How does a small protein grip a surface that offers mostly hydrocarbon, with only scattered charges? That is the problem posed by this site on the head-tail joining protein from Dolichocephalovirinae, where a helix lies beside strands and loops.

The target, possibly one domain of the protein: MASLSKVIQRGVDTAFKAIGDIAKPGTWRQIRTTGTNAIDITGGVPIQPYTDYPLPRVVFARFKQEETDHTTITLNDQKVLFPRQDLPVEPADSDAVIDSKGRLWQVVRVMSPPADAVVICQVRAS

The starting design, a helical minibinder of 94 residues: MKKINKKYKKLAEQLLKEFEIIIKELKNNIEAAKSFLEVLYILAGEVAGTGDKEKAKFFFKLLGEIKKAFENDEEYLKEIEEEEKKFYKKVEKN

Predicted structure:
Amino acid sequence: MASLSKVIQRGVDTAFKAIGDIAKPGTWRQIRTTGTNAIDITGGVPIQPYTDYPLPRVVFARFKQEETDHTTITLNDQKVLFPRQDLPVEPADSDAVIDSKGRLWQVVRVMSPPADAVVICQVRAS
Amino acid sequence: MKKINKKYKKLAEQLLKEFEIIIKELKNNIEAAKSFLEVLYILAGEVAGTGDKEKAKFFFKLLGEIKKAFENDEEYLKEIEEEEKKFYKKVEKN
């Protein structure tokens, strides 16, 4: 018998196939926190290394109007959704998402995914 | 009267068969079912915003099938029906 997580993963994969081109390719930018607090000697600004992972199918969705306020969830915030199986690393609040137009969205928080089958996060354009 | 797009109809039939298996598992784990329904509602909202009525109708049908899994949870059924009203309004506007 397939595990509950794998059954839900198939359901998520099926749902993303059904919406077709509404899900656009994107990039998950993992901020590396290990290995360095190196400072660019000339500028003094820390350089944060990162690794980019392609995401073949990402949905950006608006928060409901009743969910928004001007502090915790702003009008410019969006939900990002994609199948968990498309990301080979653990998503973290320090990471970023690059949309299909090349715009960078800072992850504000990673929401608890259902049965680890989908990544849902709040993002904010920087 | 327009015929249903045959390409999407075949895909929808395939997806509904896969969902029968998922529905059986969701009856055994209502918290996972609620979380999965939230994903579906978000996706349905984006479909409704595009005006693609055939895809919207398919997601409405999927929600209806999942709703049957909660036949004895009247409060959750009421929540589902409220989200369906919002979804249907978006489909009508587009």

All structures and effects on binding here are computed, not measured, and reflect how a structure prediction model judges the interface. Each variant mutates the running best binder, initially the starting design, and its mutations carry forward only if it ranks better.

Problem: Binder Glu25 rests against target Val7, and binder Thr50 against target Ile22. What do E25I and T50L do?

Solution: Predicted binding is reduced. The model cannot place the binder reliably, so contacts offer no explanation.

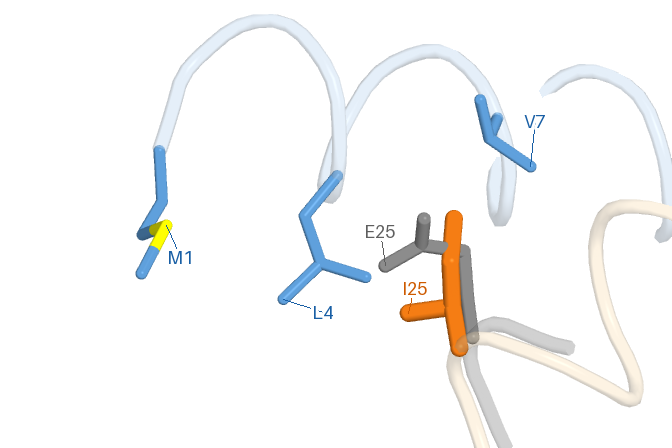
E25I near target Met1, Leu4 and Val7, with the old side chain gray, the new orange and target residues blue. Only one of the repeated predictions is pictured each time, with dashes for its possible hydrogen bonds; a bond that most other predictions lack is treated as absent in the text.

Problem: Binder Phe36 covers target Gly11 and Val12, while binder Lys55 hydrogen-bonds to the backbone of target Ile19. How do F36L and K55R fare?

Solution: The variant ranks better and becomes the running best. Both positions keep their contacts, and Arg55 adds packing against target Ile19 and Ile22 and a salt bridge to Asp21. Elsewhere, binder Glu25 pairs with target Arg10. Arginine's broad charged tip plausibly helps, though neither mutation is tested alone.

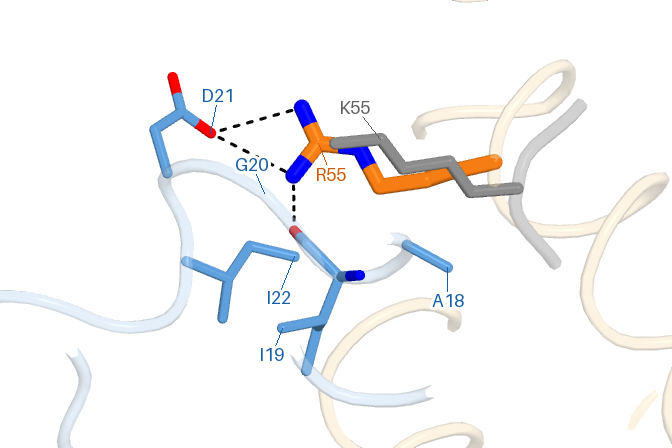
K55R beside target Ile19, Asp21 and Ile22.

Problem: Binder Leu43 nestles among target Ala15, Phe16, Ile19 and Val59. What if L43V joins E25I and T50Y, which replace partners of target Arg10 and Ile22?

Solution: Predicted binding is sharply reduced, with no dependable placement. A lost salt bridge and an underfilled hydrophobic patch could both contribute.

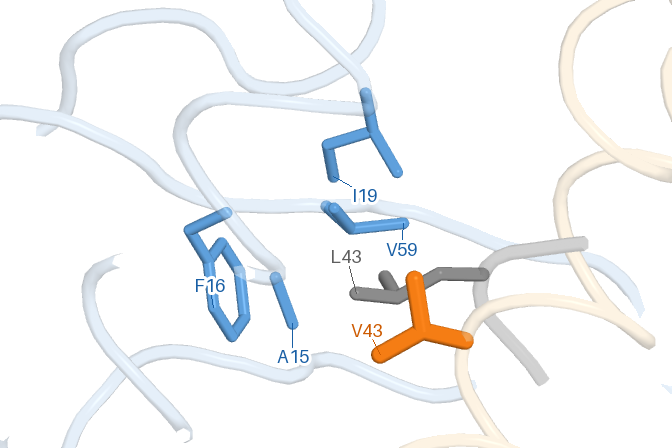
L43V among target Ala15, Phe16, Ile19 and Val59.

Problem: Binder Glu20 has no steady contact, and binder Ile22 lies against target Arg10 and Gly11. What follows from E20K and I22V?

Solution: Predicted binding is improved, and both carry forward. Val22 keeps those contacts and adds target Val7, while Lys20 stays off the interface. A smaller side chain may seat the first helix better, but the charge reversal could also matter.

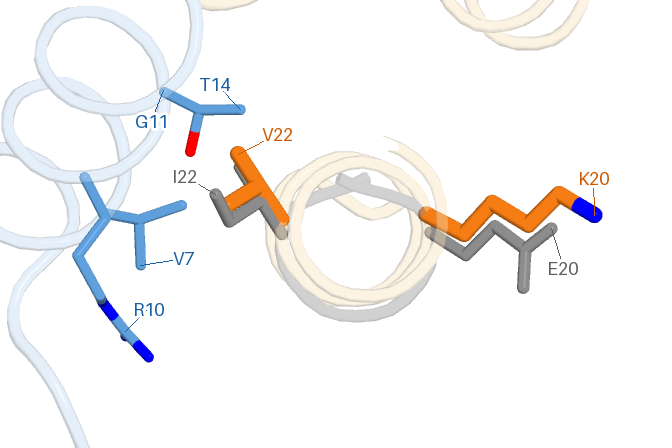
I22V and E20K, with target Val7, Arg10 and Gly11.

Problem: Binder Ile4 has no regular target partner, and binder Glu18 only grazes target Thr14. Do I4V and E18L matter?

Solution: The variant ranks far worse, and its position on the target becomes uncertain. The sparse original contacts do not explain why.

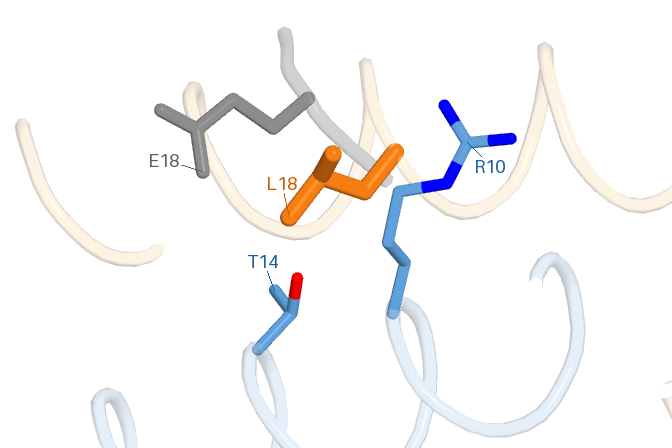
E18L overlaid on the earlier pose, near target Arg10 and Thr14.

Problem: Binder Leu15 touches target Thr14, Lys17 and Ala18, and binder Glu83 brushes target Lys64. What about L15F with E83L?

Solution: This pair ranks worse. Phe15 trades target Lys17 for Ala15, Leu83 makes no lasting contact, and binder Leu36 loses target Val12. The ring may shift how the helices meet.

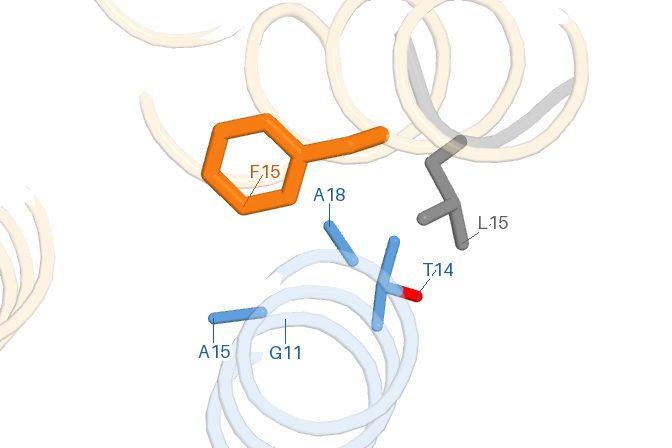
L15F near target Thr14, Ala15 and Ala18, with the old binder overlaid on the new pose.

Problem: Binder Ala32 meets target Leu4 and Ile8, while binder Val47 and Phe59 flank target Ile19. How does enlarging them through A32V, V47I and F59Y play out?

Solution: Predicted binding is reduced. All three keep their partners, and Tyr59 hydrogen-bonds to the target backbone at Ala15 and Ile19. However, binder Leu36 and Thr50 lose contacts, suggesting that the added bulk disturbs packing elsewhere.

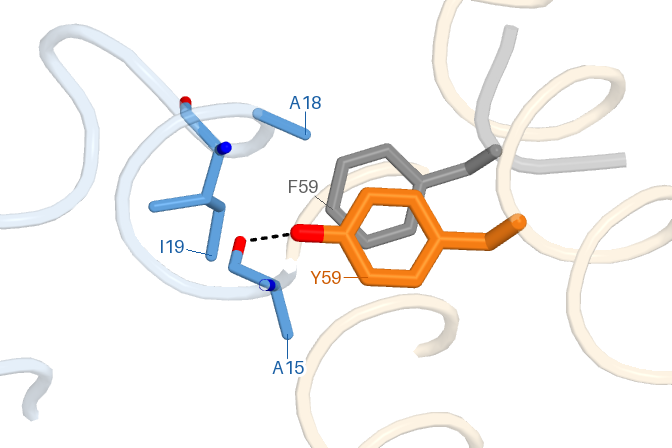
F59Y beside target Ala15, Ala18 and Ile19.

Problem: Binder Val22 sits against target Val7, Arg10 and Gly11, and binder Ser35 skims target Pro114 and Ala115. What comes of V22P and S35K?

Solution: The variant ranks far worse. Lys35 reaches target Pro114, but Pro22 retains only target Val7, and binder Leu15 loses target Lys17 and Ala18. Proline lacks a backbone amide hydrogen and probably distorts the first helix.

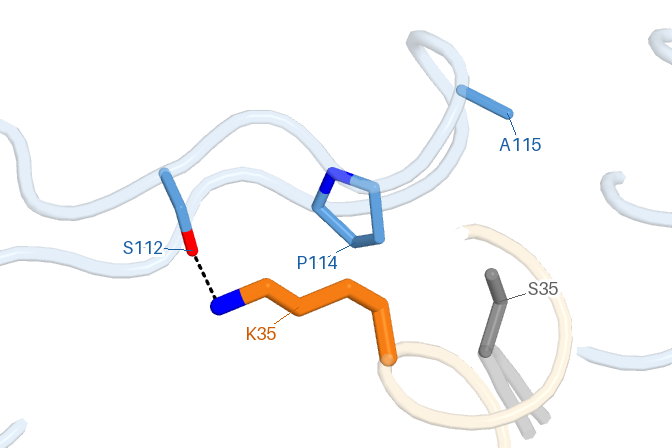
S35K near target Ser112, Pro114 and Ala115.

Problem: Binder Glu46 leans on target Ala61, and binder Val47 and Phe59 together cover target Ala18, Ile19 and Ile22. How do E46S, V47Y and F59M compare?

Solution: Predicted binding is greatly reduced. Tyr47 keeps its packing and hydrogen-bonds to the target backbone, but Ser46 and Met59 make only glancing contact. The new bonds apparently cannot offset the packing lost.

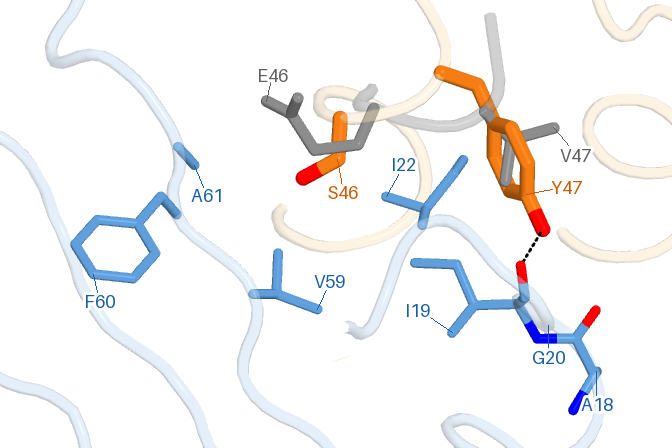
V47Y and E46S, with target Ala18, Ile19, Ile22 and Ala61.

Problem: Binder Leu26 contacts target Val7, and binder Leu43 fills the patch around target Phe16. What happens with L26E and L43I?

Solution: The result ranks far worse, and no trustworthy complex emerges. A charge beside valine may be costly, as may isoleucine's branching near the backbone, a feature shared with the earlier L43V.

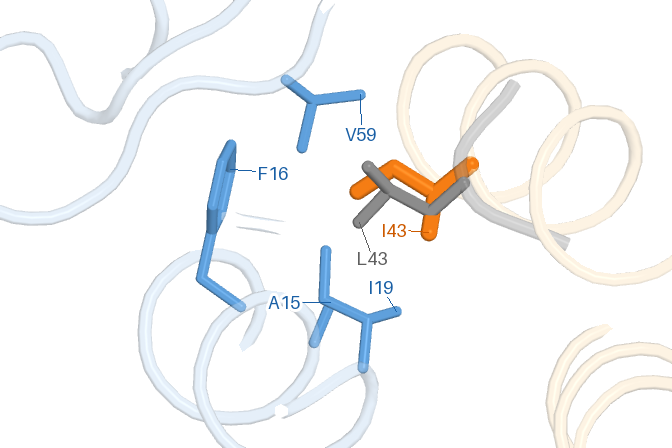
L43I among target Ala15, Phe16, Ile19 and Val59.

Problem: Binder Glu18 lightly touches target Thr14, and Asn29, in a binder loop, meets target Leu4. Where do E18H and N29F lead?

Solution: Predicted binding is strongly reduced, leaving the placement unresolved. Both variants that replace Glu18 fare badly, but neither isolates it.

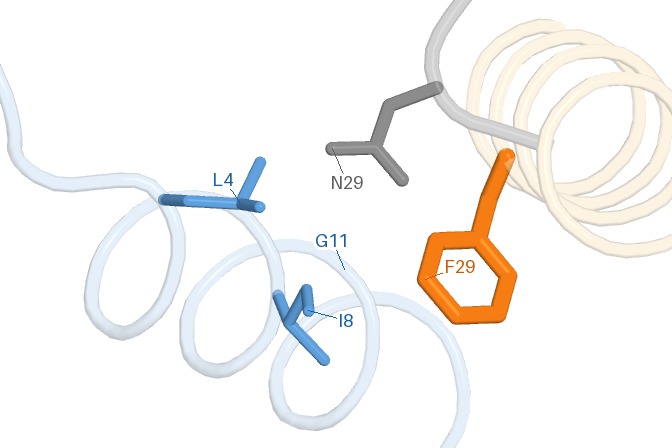
N29F overlaid on the earlier pose, near target Leu4, Ile8 and Gly11.

Problem: Binder Asn28 and Glu31 lack steady contacts, while binder Ser35 just reaches target Pro114 and Ala115. What do N28D, E31F and S35I change?

Solution: Predicted binding is improved, giving a new running best. Phe31 lies against target Pro114, Ile35 spans target Ile8 and Pro113, and Asp28 remains unengaged. Aromatic rings pack well on proline, so wider nonpolar coverage is a likely reason for the joint gain.

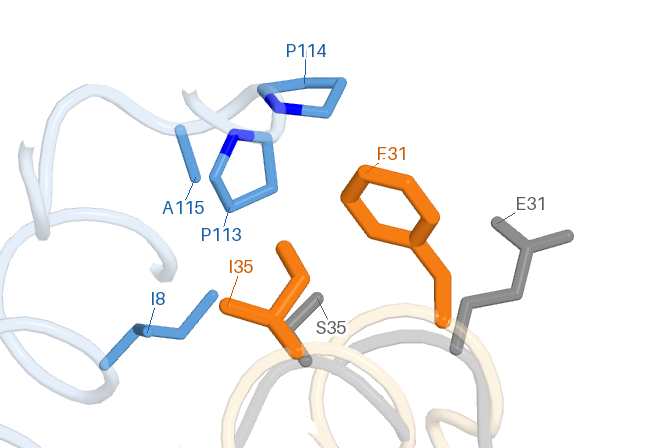
S35I and E31F, with target Ile8, Pro113 and Pro114.

Problem: Binder Ile35 now bridges target Ile8 and Pro113, and binder Leu40 grazes target Ala15. How are I35L and L40T received?

Solution: The variant ranks worse. Both positions keep their contacts, but binder Leu36 loses target Ile8. Threonine may support the second helix less well, or leucine may fit differently.

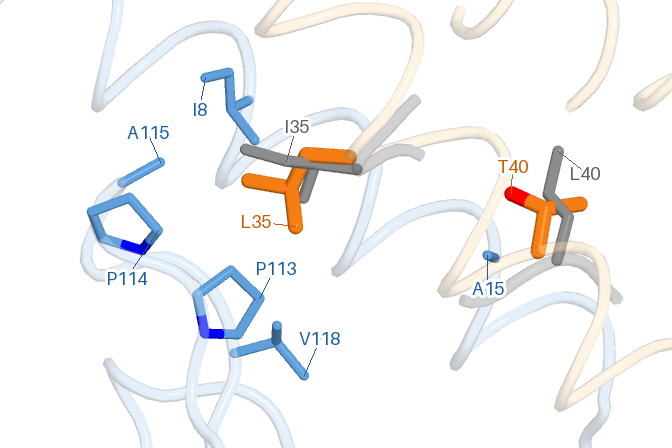
I35L and L40T, with target Ile8, Ala15 and Pro113.

Problem: Binder Tyr8 hydrogen-bonds to the backbone of target Ala18, and binder Phe31 and Val39 touch target Pro114 and Val118, respectively. What is the effect of Y8K, F31K and V39T?

Solution: Predicted binding is much reduced. Neither lysine holds a contact and Thr39 only skims the surface, although binder Ile35 gains target Ala115. Polar replacements probably suit these nonpolar partners poorly.

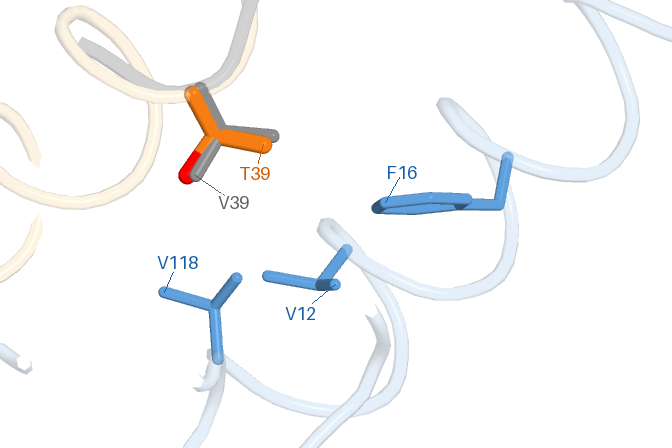
V39T near target Val12, Phe16 and Val118.

Problem: Binder Phe19 covers target Gly11 and Thr14, binder Phe59 covers target Ala18 and Ile19, and binder Lys27 has no steady partner. What about F19V, K27L and F59E?

Solution: This combination ranks far worse and yields no reliable arrangement. Removing two rings while putting a charge by a hydrophobic patch is a plausible cause.

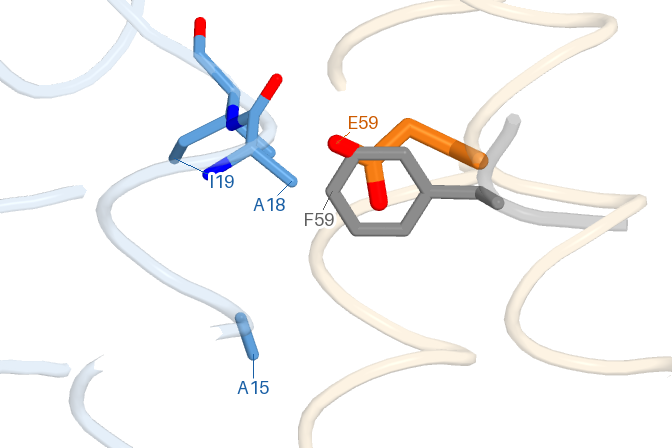
F59E beside target Ala15, Ala18 and Ile19.

Problem: Binder Leu26 touches target Val7, and binder Leu36 meets target Ile8 and Gly11. How do L26M and L36W perform?

Solution: Predicted binding is heavily reduced. Met26 switches to target Ile8, Trp36 keeps only target Gly11, and binder Arg55 loses target Ile22. Tryptophan may be too large where the helices approach closely.

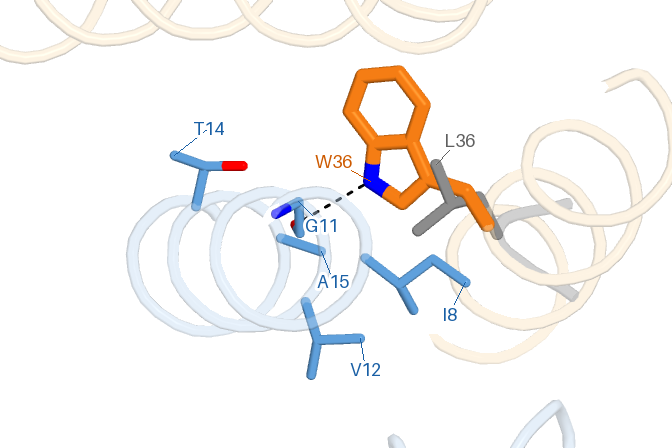
L36W near target Ile8, Gly11 and Val12.

The overall best design carries E20K, I22V, N28D, E31F, S35I, F36L and K55R. It ranks far better than the start, and its interface is predicted with confidence.

Its sequence: MKKINKKYKKLAEQLLKEFKIVIKELKDNIFAAKILLEVLYILAGEVAGTGDKERAKFFFKLLGEIKKAFENDEEYLKEIEEEEKKFYKKVEKN

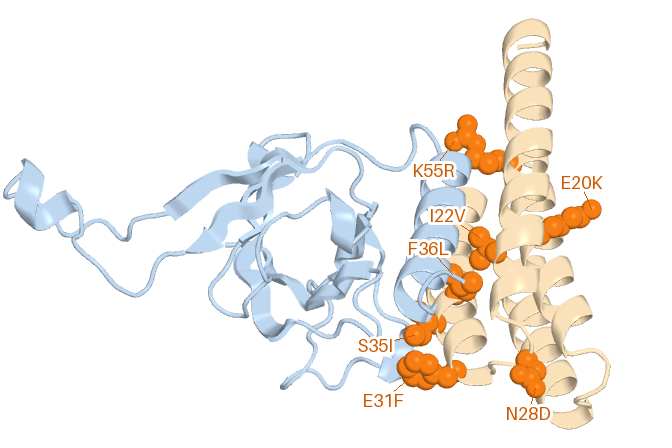
The final complex, with the target pale blue, the binder pale orange and side chains that differ from the start as orange spheres.

The predictions favor a closely fitted hydrophobic face along the target helix. On the binder, that means Leu15, Phe19 and Leu26, compact side chains at 22 and 32, and leucine at 36 and 43. Binder Val47 and Phe59 enclose target Ile19, while binder Phe31, Ile35 and Val39 extend the nonpolar surface to target Pro113, Pro114 and Val118.

Around this core, the favored design keeps polar links from binder Arg55 to target Asp21, binder Glu25 to target Arg10, and binder Tyr8 to the target backbone. Because mutations come in groups, lessons about single positions remain inferences. Still, the predictions argue against charges on the hydrophobic face, proline in the first helix, replacing binder Glu18, valine or isoleucine at binder position 43, and extra bulk where the helices already meet, even when it brings new hydrogen bonds.